Nocardia WXG100 protein: an antibody Fv against its helical face

The target was a WXG100 family protein from Nocardia, a type VII secretion target; the sequence used may be one domain of it. Proteins of this family are small and helical.
Target sequence: MADRIQVEVGKLRTAAGKTEDVHDRILAVLSTLQGAMDAKGPVWGNDSVGQQFAGNGTSQGYLASEKNLFKGAGEIATTMDSFSKAQIKTADEFVKMDEQNAGGF

The binder was an antibody Fv, a heavy and a light variable domain. Its residues carry the prefix H: or L: below and are numbered sequentially along each chain; residues without a prefix belong to the target.
Starting binder, VH and VL: VH: EVKLEESGGGLVQPGRSMKLSCVASGFIFAYLKINWVRQSPEKGLEWIAQIDTEAYNYETYYSDSVKGRFTISRDDSKSSVYLQMKNLRSEDMGIYYCTWDIHIWSNWGQGTSVTVSS VL: DVVMTQTPLSLPVSLGDQASISCRSSQSLLDLYGHNRLHWYLQKPGQSPKLLIHRASRRASGVPDRFSGSGSGTDFTLKISRVEAEDLGVYFCSQDYEYPHTFGGGTKLELK

Here is the predicted structure of the unmutated complex.
Amino acid sequence: MADRIQVEVGKLRTAAGKTEDVHDRILAVLSTLQGAMDAKGPVWGNDSVGQQFAGNGTSQGYLASEKNLFKGAGEIATTMDSFSKAQIKTADEFVKMDEQNAGGF
Amino acid sequence: EVKLEESGGGLVQPGRSMKLSCVASGFIFAYLKINWVRQSPEKGLEWIAQIDTEAYNYETYYSDSVKGRFTISRDDSKSSVYLQMKNLRSEDMGIYYCTWDIHIWSNWGQGTSVTVSS
Amino acid sequence: DVVMTQTPLSLPVSLGDQASISCRSSQSLLDLYGHNRLHWYLQKPGQSPKLLIHRASRRASGVPDRFSGSGSGTDFTLKISRVEAEDLGVYFCSQDYEYPHTFGGGTKLELK
């Protein structure tokens, strides 16, 4: 019984570490994408033709699509971080239960 | 790479207040924990404060040396973080950098200098 | 607070030398995720610090493979296999295992 609880705690901590790595990778990809987009600058220019391409007389059309992409991926990253924390909390609860059982005997 | 730019530093008398700003480009800013770190010849690099994301209710953390005197805040719509510094002391003197959470990226701004002198 | 102790304080080298810098923490930096919360930075003269290694052994983007990090728990090492002129400056370790986050005092890598 004690060996099974230690195996479950080890599996949860390993899974939490992998889930945190997914969170980090999503942010790394978004950072790389942001850097690449910043280096290229506005492809539409600041003249009237460029403003029409970006949207209705502003550059908001293209930038709104970028914002939605980052929001979706950013929310997934936040979910991964939250899930990783929950896995660690569950592992901690198993440790407490095991210590209570050992202490009660 | 995402760029960070600090501003608002300068000369200030002891006991006075100063507000630092840090602006980052891009939409990724909203998903990053942001820190202030200062550097002085006497103490080297010293972490000052951190602010978490909206998902964690913008929770804040402070070093004991500044707790109660400094306030970190952020405005995600402007990709900006702020450090309000009150009751400044000579030991607060140094170069202040904004950075993000170090377990992923550590782009540091160029820093803004704070001089506390009569 | 976690105390971060770096040695040596100064490391004179010739270009092409191997270099090794030590960082020791007053408590283990190995977290429950299995990550060592230890990071390495280089600050070149007149510049802000730049991340080299995170989580003890993971090179940051754009960092050459002549830089490597190792260690676990309380004892950590940064190695440079062949020192180049652009590697000169002050190296710092840091921890984000617990608040307050703390830094080592620095190691100056300089020419003999």

The site lay entirely on helices. One part was acidic, with Glu20, Asp21 and Asp24 beside the small residues Ala16 and Gly17. Another was greasier, with Leu27, Ala28, Leu30 and Phe70, and a mixed stretch ran from Glu66 to Ile88. In the starting model, the light chain faced the acidic part with L:His35, L:Arg37, L:Arg55 and L:Arg58, while the first heavy-chain loop (CDR-H1) lay near Gln34 and Phe70. Structures and binding effects alike were computed, not measured, so even the plausible ones are only predictions.

Each mutant below was compared with the template, meaning the best design up to that point.

1. The first mutant carried lysine in place of L:His35, in CDR-L1. The mutation was predicted to boost binding, and the mutant became the template. The histidine had packed against Gly17 and Glu20 and hydrogen-bonded to Glu20. The lysine formed salt bridges with Glu20 and Asp21 and a hydrogen bond to the backbone of Gly17, although H:His103 lost its hydrogen bond to Asp24. A full positive charge probably suited this acidic patch better.

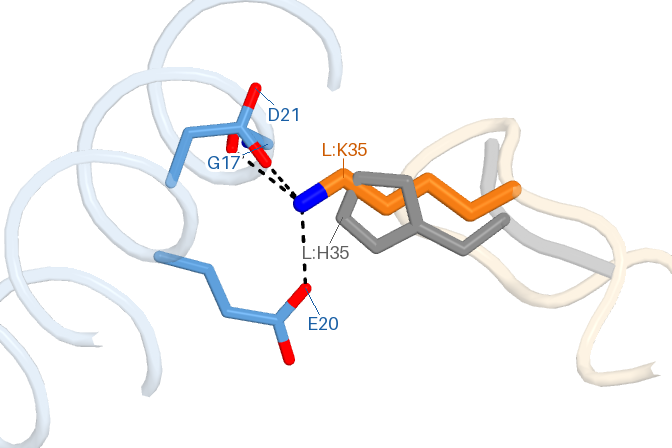
Lysine in place of L:His35, with the old side chain gray, the new one orange and target residues Gly17, Glu20 and Asp21 blue. These views use one predicted model apiece and draw its polar contacts as dashes; the description keeps to bonds found in a majority of the models.

2. This mutant combined phenylalanine in place of H:Ile28 (CDR-H1) with proline in place of H:Asp101 (CDR-H3). Predicted binding was about the same, and the template stayed. Phenylalanine kept the isoleucine's packing against Leu30, Ser31, Gln34 and Phe70, probably because both side chains are hydrophobic. Position H:101 had no steady target contact before or after.

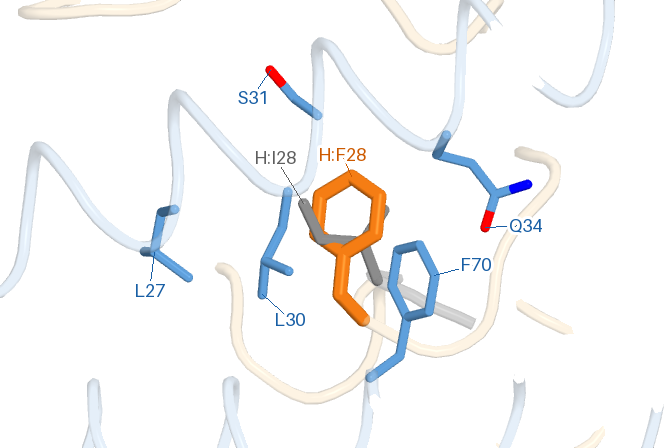
Phenylalanine in place of H:Ile28, near target residues Leu27, Leu30, Ser31, Gln34 and Phe70.

3. Two light-chain mutations came together here: phenylalanine in place of L:Tyr33 (CDR-L1) and valine in place of L:Arg55 (CDR-L2). The mutant was predicted to bind far more weakly, so the template was kept. Phenylalanine still packed against Ala16, Gly17 and Ile88 but lost the tyrosine's hydrogen bond to Ser84. Valine, having no charge, lost the arginine's salt bridges with Glu20 and Asp24. The pair could not show which loss mattered.

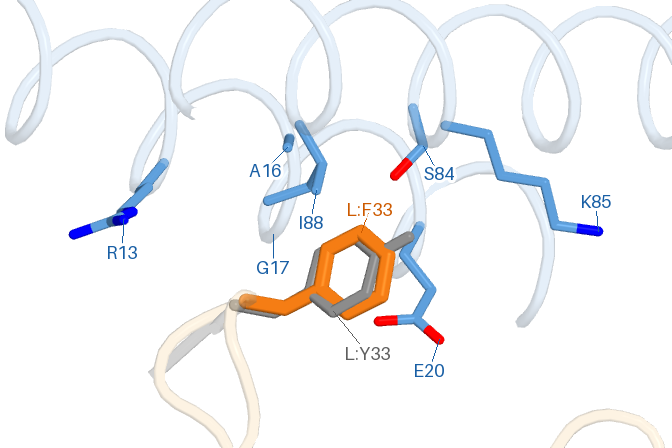
Phenylalanine in place of L:Tyr33, near target residues Arg13, Ala16, Gly17, Glu20, Ser84, Lys85 and Ile88.

4. The next mutant had valine in place of H:Trp105 (CDR-H3) and isoleucine in place of L:Arg55. The modelled interface improved, and this became the new template. The tryptophan had made no steady contact in the previous template, whereas valine packed against Ala28. Isoleucine gave up the salt bridges of L:Arg55 with Glu20 and Asp24. Meanwhile H:His103 gained a hydrogen bond to Asp24, and H:Ile104 packed against Arg25. The smaller valine may have sat more easily beside Ala28, but the two mutations were not separated.

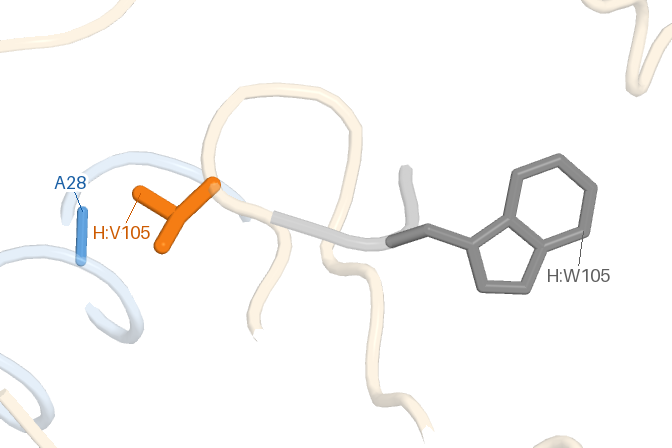
Valine in place of H:Trp105, near target residue Ala28, with the old binder laid onto the new pose.

5. Arginine in place of L:Lys35 was expected to reduce affinity, and the template did not change. The arginine kept the hydrogen bond to the Gly17 backbone and the salt bridge with Asp21. It exchanged the salt bridge with Glu20 for one with Asp24, and L:Arg37 lost its own salt bridge with Glu20. As the charge was the same, the bulkier arginine may simply have fitted this crowded spot less well.

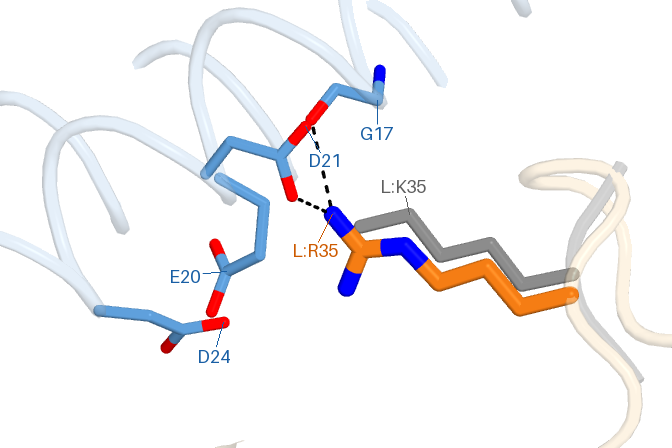
Arginine in place of L:Lys35, near target residues Gly17, Glu20, Asp21 and Asp24.

6. Methionine in place of H:Phe27, in CDR-H1, left predicted binding about level, and the template stayed. Both residues packed against Glu66, Lys67 and Phe70, and both made a hydrogen bond to Gln34 through their own backbone. The aromatic ring therefore seemed unnecessary. Nearby, H:Tyr31 lost its packing against Lys71.

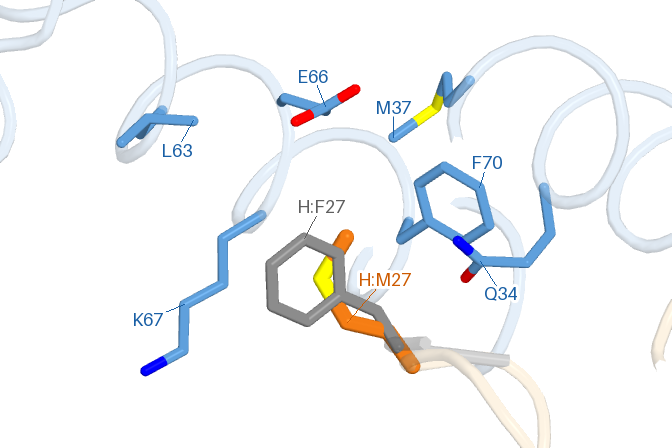
Methionine in place of H:Phe27, near target residues Gln34, Met37, Leu63, Glu66, Lys67 and Phe70.

7. With glutamine in place of H:Val105, the mutant was predicted to bind about as well as the template, which was retained. Valine had packed against Ala28; glutamine made only slight contact with Ala28 and Ser31. The valine's small hydrophobic contact apparently contributed little by itself.

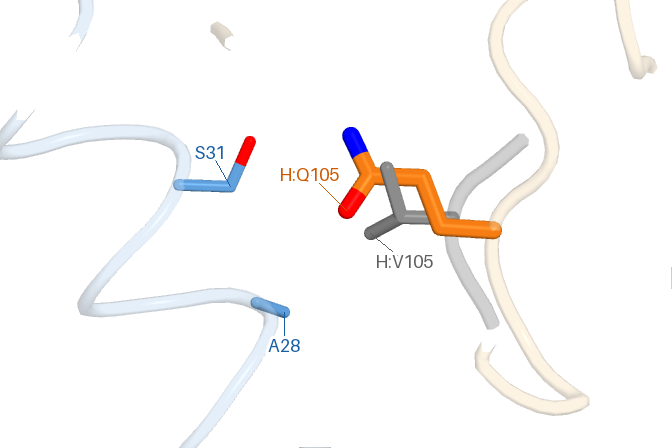
Glutamine in place of H:Val105, near target residues Ala28 and Ser31.

8. This mutant paired leucine in place of H:Ile104 (CDR-H3) with leucine in place of L:Arg37 (CDR-L1). It was predicted to bind much worse, and the template stood. The isoleucine's packing against Asp24, Arg25 and Ala28 disappeared, as did the salt bridge between L:Arg37 and Glu20. L:Lys35 also lost its contacts with Gly17, and H:His103 its hydrogen bond to Asp24. An uncharged leucine could not replace arginine's attraction to Glu20, but the share of each mutation was unknown.

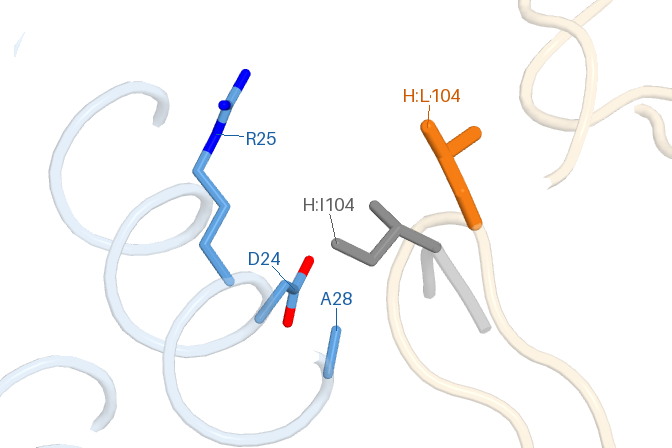
Leucine in place of H:Ile104, near target residues Asp24, Arg25 and Ala28.

9. Histidine in place of L:Lys35 restored the starting residue in the newer template. It was predicted to diminish binding strongly and was not carried forward. The lysine's salt bridges with Glu20 and Asp21 and its hydrogen bond to Gly17 were gone, leaving the histidine with a marginal contact to Asp21. H:Ile104 also lost its packing against Arg25 and Ala28. Histidine is shorter and mostly uncharged at neutral pH, which probably explains much of the drop.

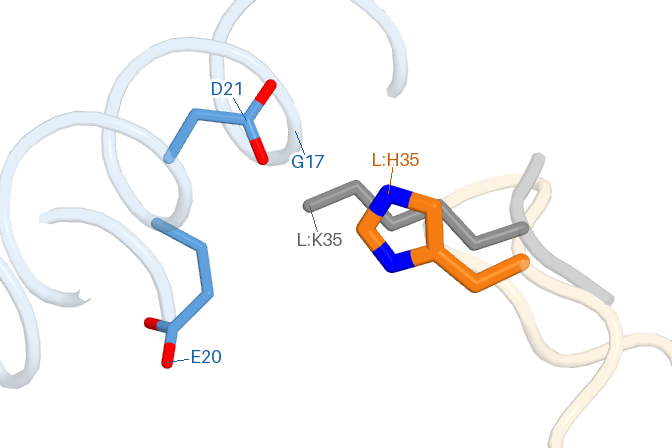
Histidine in place of L:Lys35, near target residues Gly17, Glu20 and Asp21.

10. Glutamate in place of H:Tyr56 (CDR-H2) was combined with asparagine in place of L:Arg37. The modelled interface deteriorated badly, and the template remained. The tyrosine had hydrogen-bonded to Asp81 and Lys85. Glutamate formed a salt bridge with Lys85 but brought its negative charge close to Asp81, a likely source of repulsion. Asparagine made no steady contact where L:Arg37 had bridged to Glu20. Again, the two effects could not be told apart.

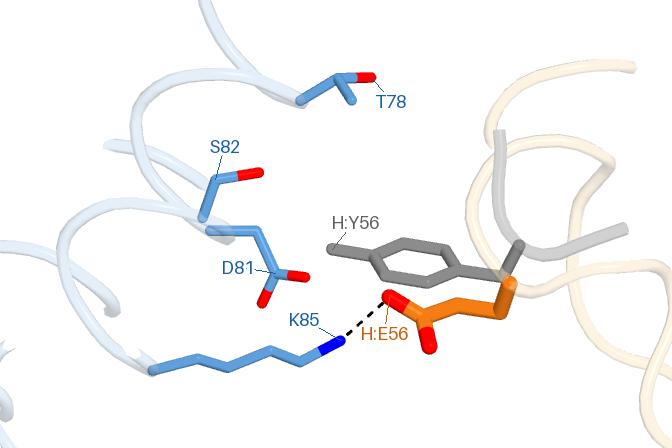
Glutamate in place of H:Tyr56, near target residues Thr78, Asp81, Ser82 and Lys85.

11. Arginine in place of H:Phe27 was predicted to leave affinity roughly unchanged, so the template was kept. The backbone hydrogen bond to Gln34 survived, along with packing against Glu66 and Phe70, and the new charge formed a salt bridge with Glu66. Against that, H:Ser25 lost its hydrogen bond to Asp38, and H:Val2 and H:Ile28 no longer packed against Gln34. These gains and losses may have cancelled out.

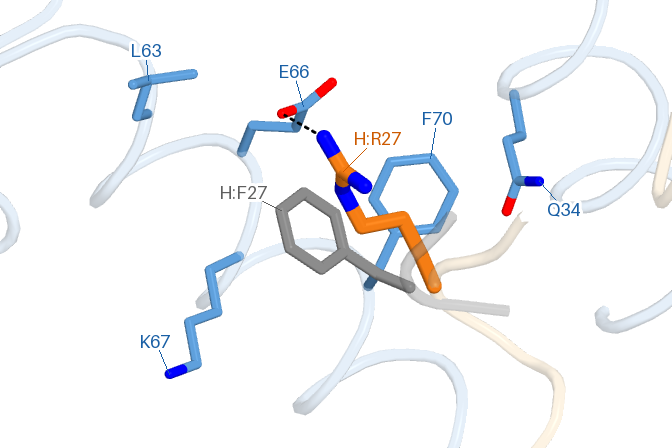
Arginine in place of H:Phe27, near target residues Gln34, Leu63, Glu66, Lys67 and Phe70.

12. In this mutant, tryptophan in place of H:Tyr31 (CDR-H1) gave no clear change in predicted binding, and the template stayed. The tyrosine packed against Lys71 and Gly74; tryptophan did the same and also reached Glu75. H:Ile104 lost its packing against Arg25. One large aromatic side chain evidently served about as well as the other.

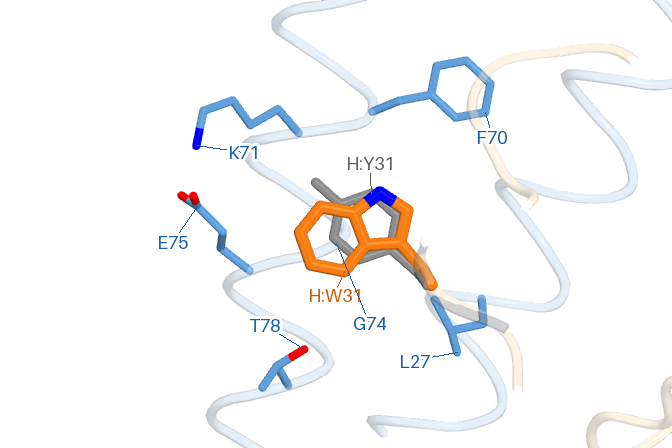
Tryptophan in place of H:Tyr31, near target residues Leu27, Phe70, Lys71, Gly74, Glu75 and Thr78.

13. Arginine in place of L:Tyr33 was expected to enhance affinity, and this mutant became the template. The tyrosine had packed against Ala16, Gly17 and Ile88 and hydrogen-bonded to Ser84. Arginine preserved all of these contacts and added packing and a salt bridge with Glu20. The extra positive charge beside an acidic residue probably accounts for the gain.

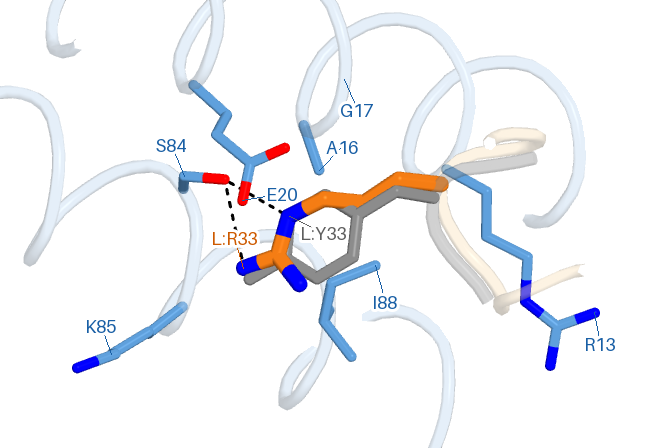
Arginine in place of L:Tyr33, near target residues Arg13, Ala16, Gly17, Glu20, Ser84, Lys85 and Ile88.

14. Arginine in place of L:Ile55 brought back the starting residue at that position. Predicted binding was much the same, and the template kept its isoleucine. The arginine formed salt bridges with Glu20, Asp21 and Asp24, whereas isoleucine had no steady contact. However, L:Lys35 lost its salt bridge with Glu20 and its hydrogen bond to Gly17, and L:Arg58 lost its salt bridge with Asp21. The positive side chains probably competed for the same few acids.

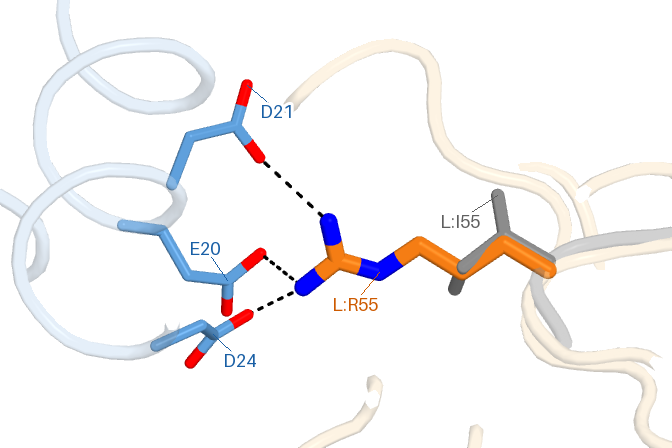
Arginine in place of L:Ile55, near target residues Glu20, Asp21 and Asp24.

15. Methionine in place of H:Ile28 produced a mutant predicted to bind about equally well, and the template was unchanged. Both side chains packed against Leu30, Ser31 and Phe70. Methionine swapped the contact with Gln34 for one with Leu27, a modest rearrangement that fits one hydrophobic residue replacing another.

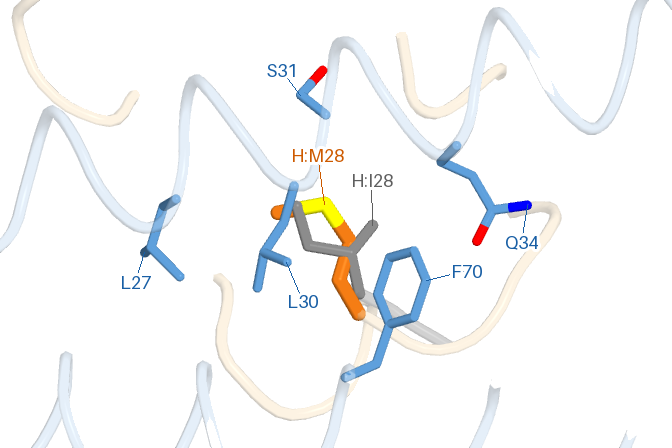
Methionine in place of H:Ile28, near target residues Leu27, Leu30, Ser31, Gln34 and Phe70.

16. Leucine in place of H:Phe27 had little predicted effect on binding, and the template was retained. Leucine kept the packing against Glu66, Lys67 and Phe70, and its backbone still hydrogen-bonded to Gln34. H:Tyr31 lost its contact with Lys71. An aliphatic side chain seemed an adequate substitute for the ring.

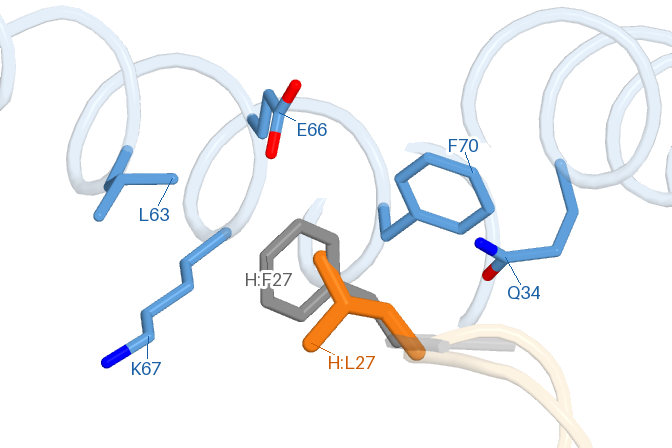
Leucine in place of H:Phe27, near target residues Gln34, Leu63, Glu66, Lys67 and Phe70.

17. Asparagine in place of H:Asp101 was predicted to make no real difference, leaving the template as it was. Neither residue had a steady contact with the target, so removing the negative charge had little to act on directly. H:His103 lost its hydrogen bond to Asp24 and H:Ile104 its packing there, without a visible penalty.

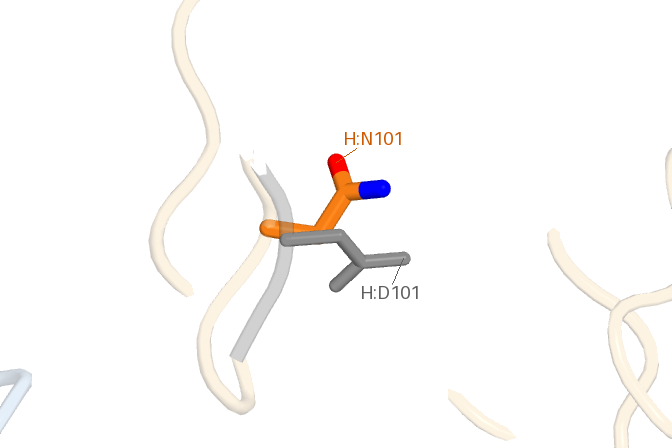
Asparagine in place of H:Asp101, with no target residue close enough to be drawn.

18. Here leucine in place of H:Tyr31 was combined with tyrosine in place of L:Arg37. The mutant was predicted to bind worse, and the template was kept. Leucine packed against Leu27, Phe70 and Gly74 but lost the tyrosine's contact with Lys71. The new tyrosine packed against Glu20 and hydrogen-bonded to it, replacing a salt bridge. An uncharged partner for Glu20 may have been the weaker choice, though the pairing left this unproven.

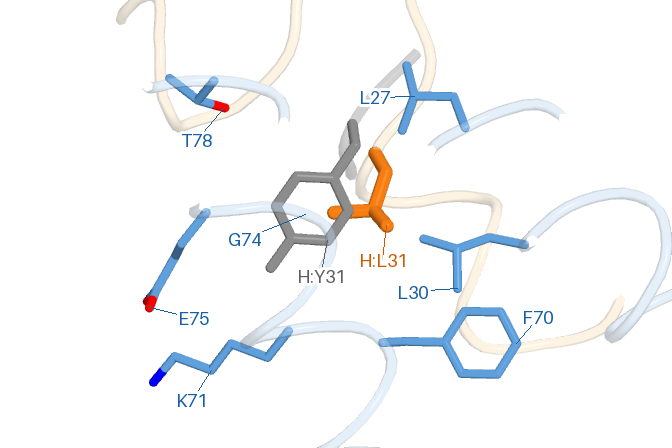
Leucine in place of H:Tyr31, near target residues Leu27, Leu30, Phe70, Lys71, Gly74, Glu75 and Thr78.

The best design was therefore the mutant from paragraph 13. It carried L:Lys35, H:Val105, L:Ile55 and L:Arg33, and was predicted to bind far better than the starting binder. Its modelled interface was only moderately confident.
Final binder, VH and VL: VH: EVKLEESGGGLVQPGRSMKLSCVASGFIFAYLKINWVRQSPEKGLEWIAQIDTEAYNYETYYSDSVKGRFTISRDDSKSSVYLQMKNLRSEDMGIYYCTWDIHIVSNWGQGTSVTVSS VL: DVVMTQTPLSLPVSLGDQASISCRSSQSLLDLRGKNRLHWYLQKPGQSPKLLIHIASRRASGVPDRFSGSGSGTDFTLKISRVEAEDLGVYFCSQDYEYPHTFGGGTKLELK

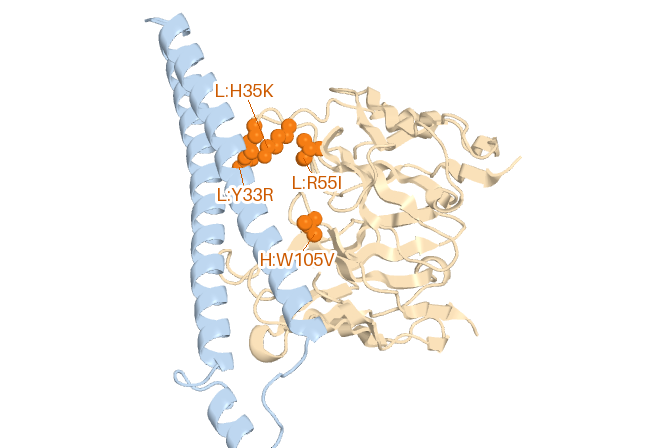
The whole final complex, with the target pale blue, the binder pale orange and the side chains that differ from the start shown as orange spheres.

What this target wants from a binder

The predictions favored positive charge in CDR-L1, facing Glu20 and Asp21. Lysine was the best residue tried at L:35, ahead of arginine and well ahead of histidine. At L:33, arginine improved on tyrosine by adding a salt bridge while keeping the older contacts. L:Arg37 probably matters too: leucine, asparagine and tyrosine all accompanied losses there, but always alongside a second mutation.

More positive charge was not always better. Arginine at L:55 gained nothing over isoleucine in the later template, perhaps because nearby residues already engaged the same acids.

On the heavy chain, H:28 accepted several hydrophobic residues, and H:27 accepted hydrophobic residues or arginine while its backbone bond to Gln34 held. H:31 worked with tyrosine or tryptophan; leucine remained uncertain. H:101 and H:105 were tolerant, so they offered little leverage.

The predictions advised against giving up the positive charge at L:35, and urged caution about losing it at L:37 or placing a negative charge near Asp81. H:Tyr56 and H:Ile104 are sensibly kept, although neither was tested alone. H:Lys33, close to the like-charged Lys85, was never varied and remains an open question.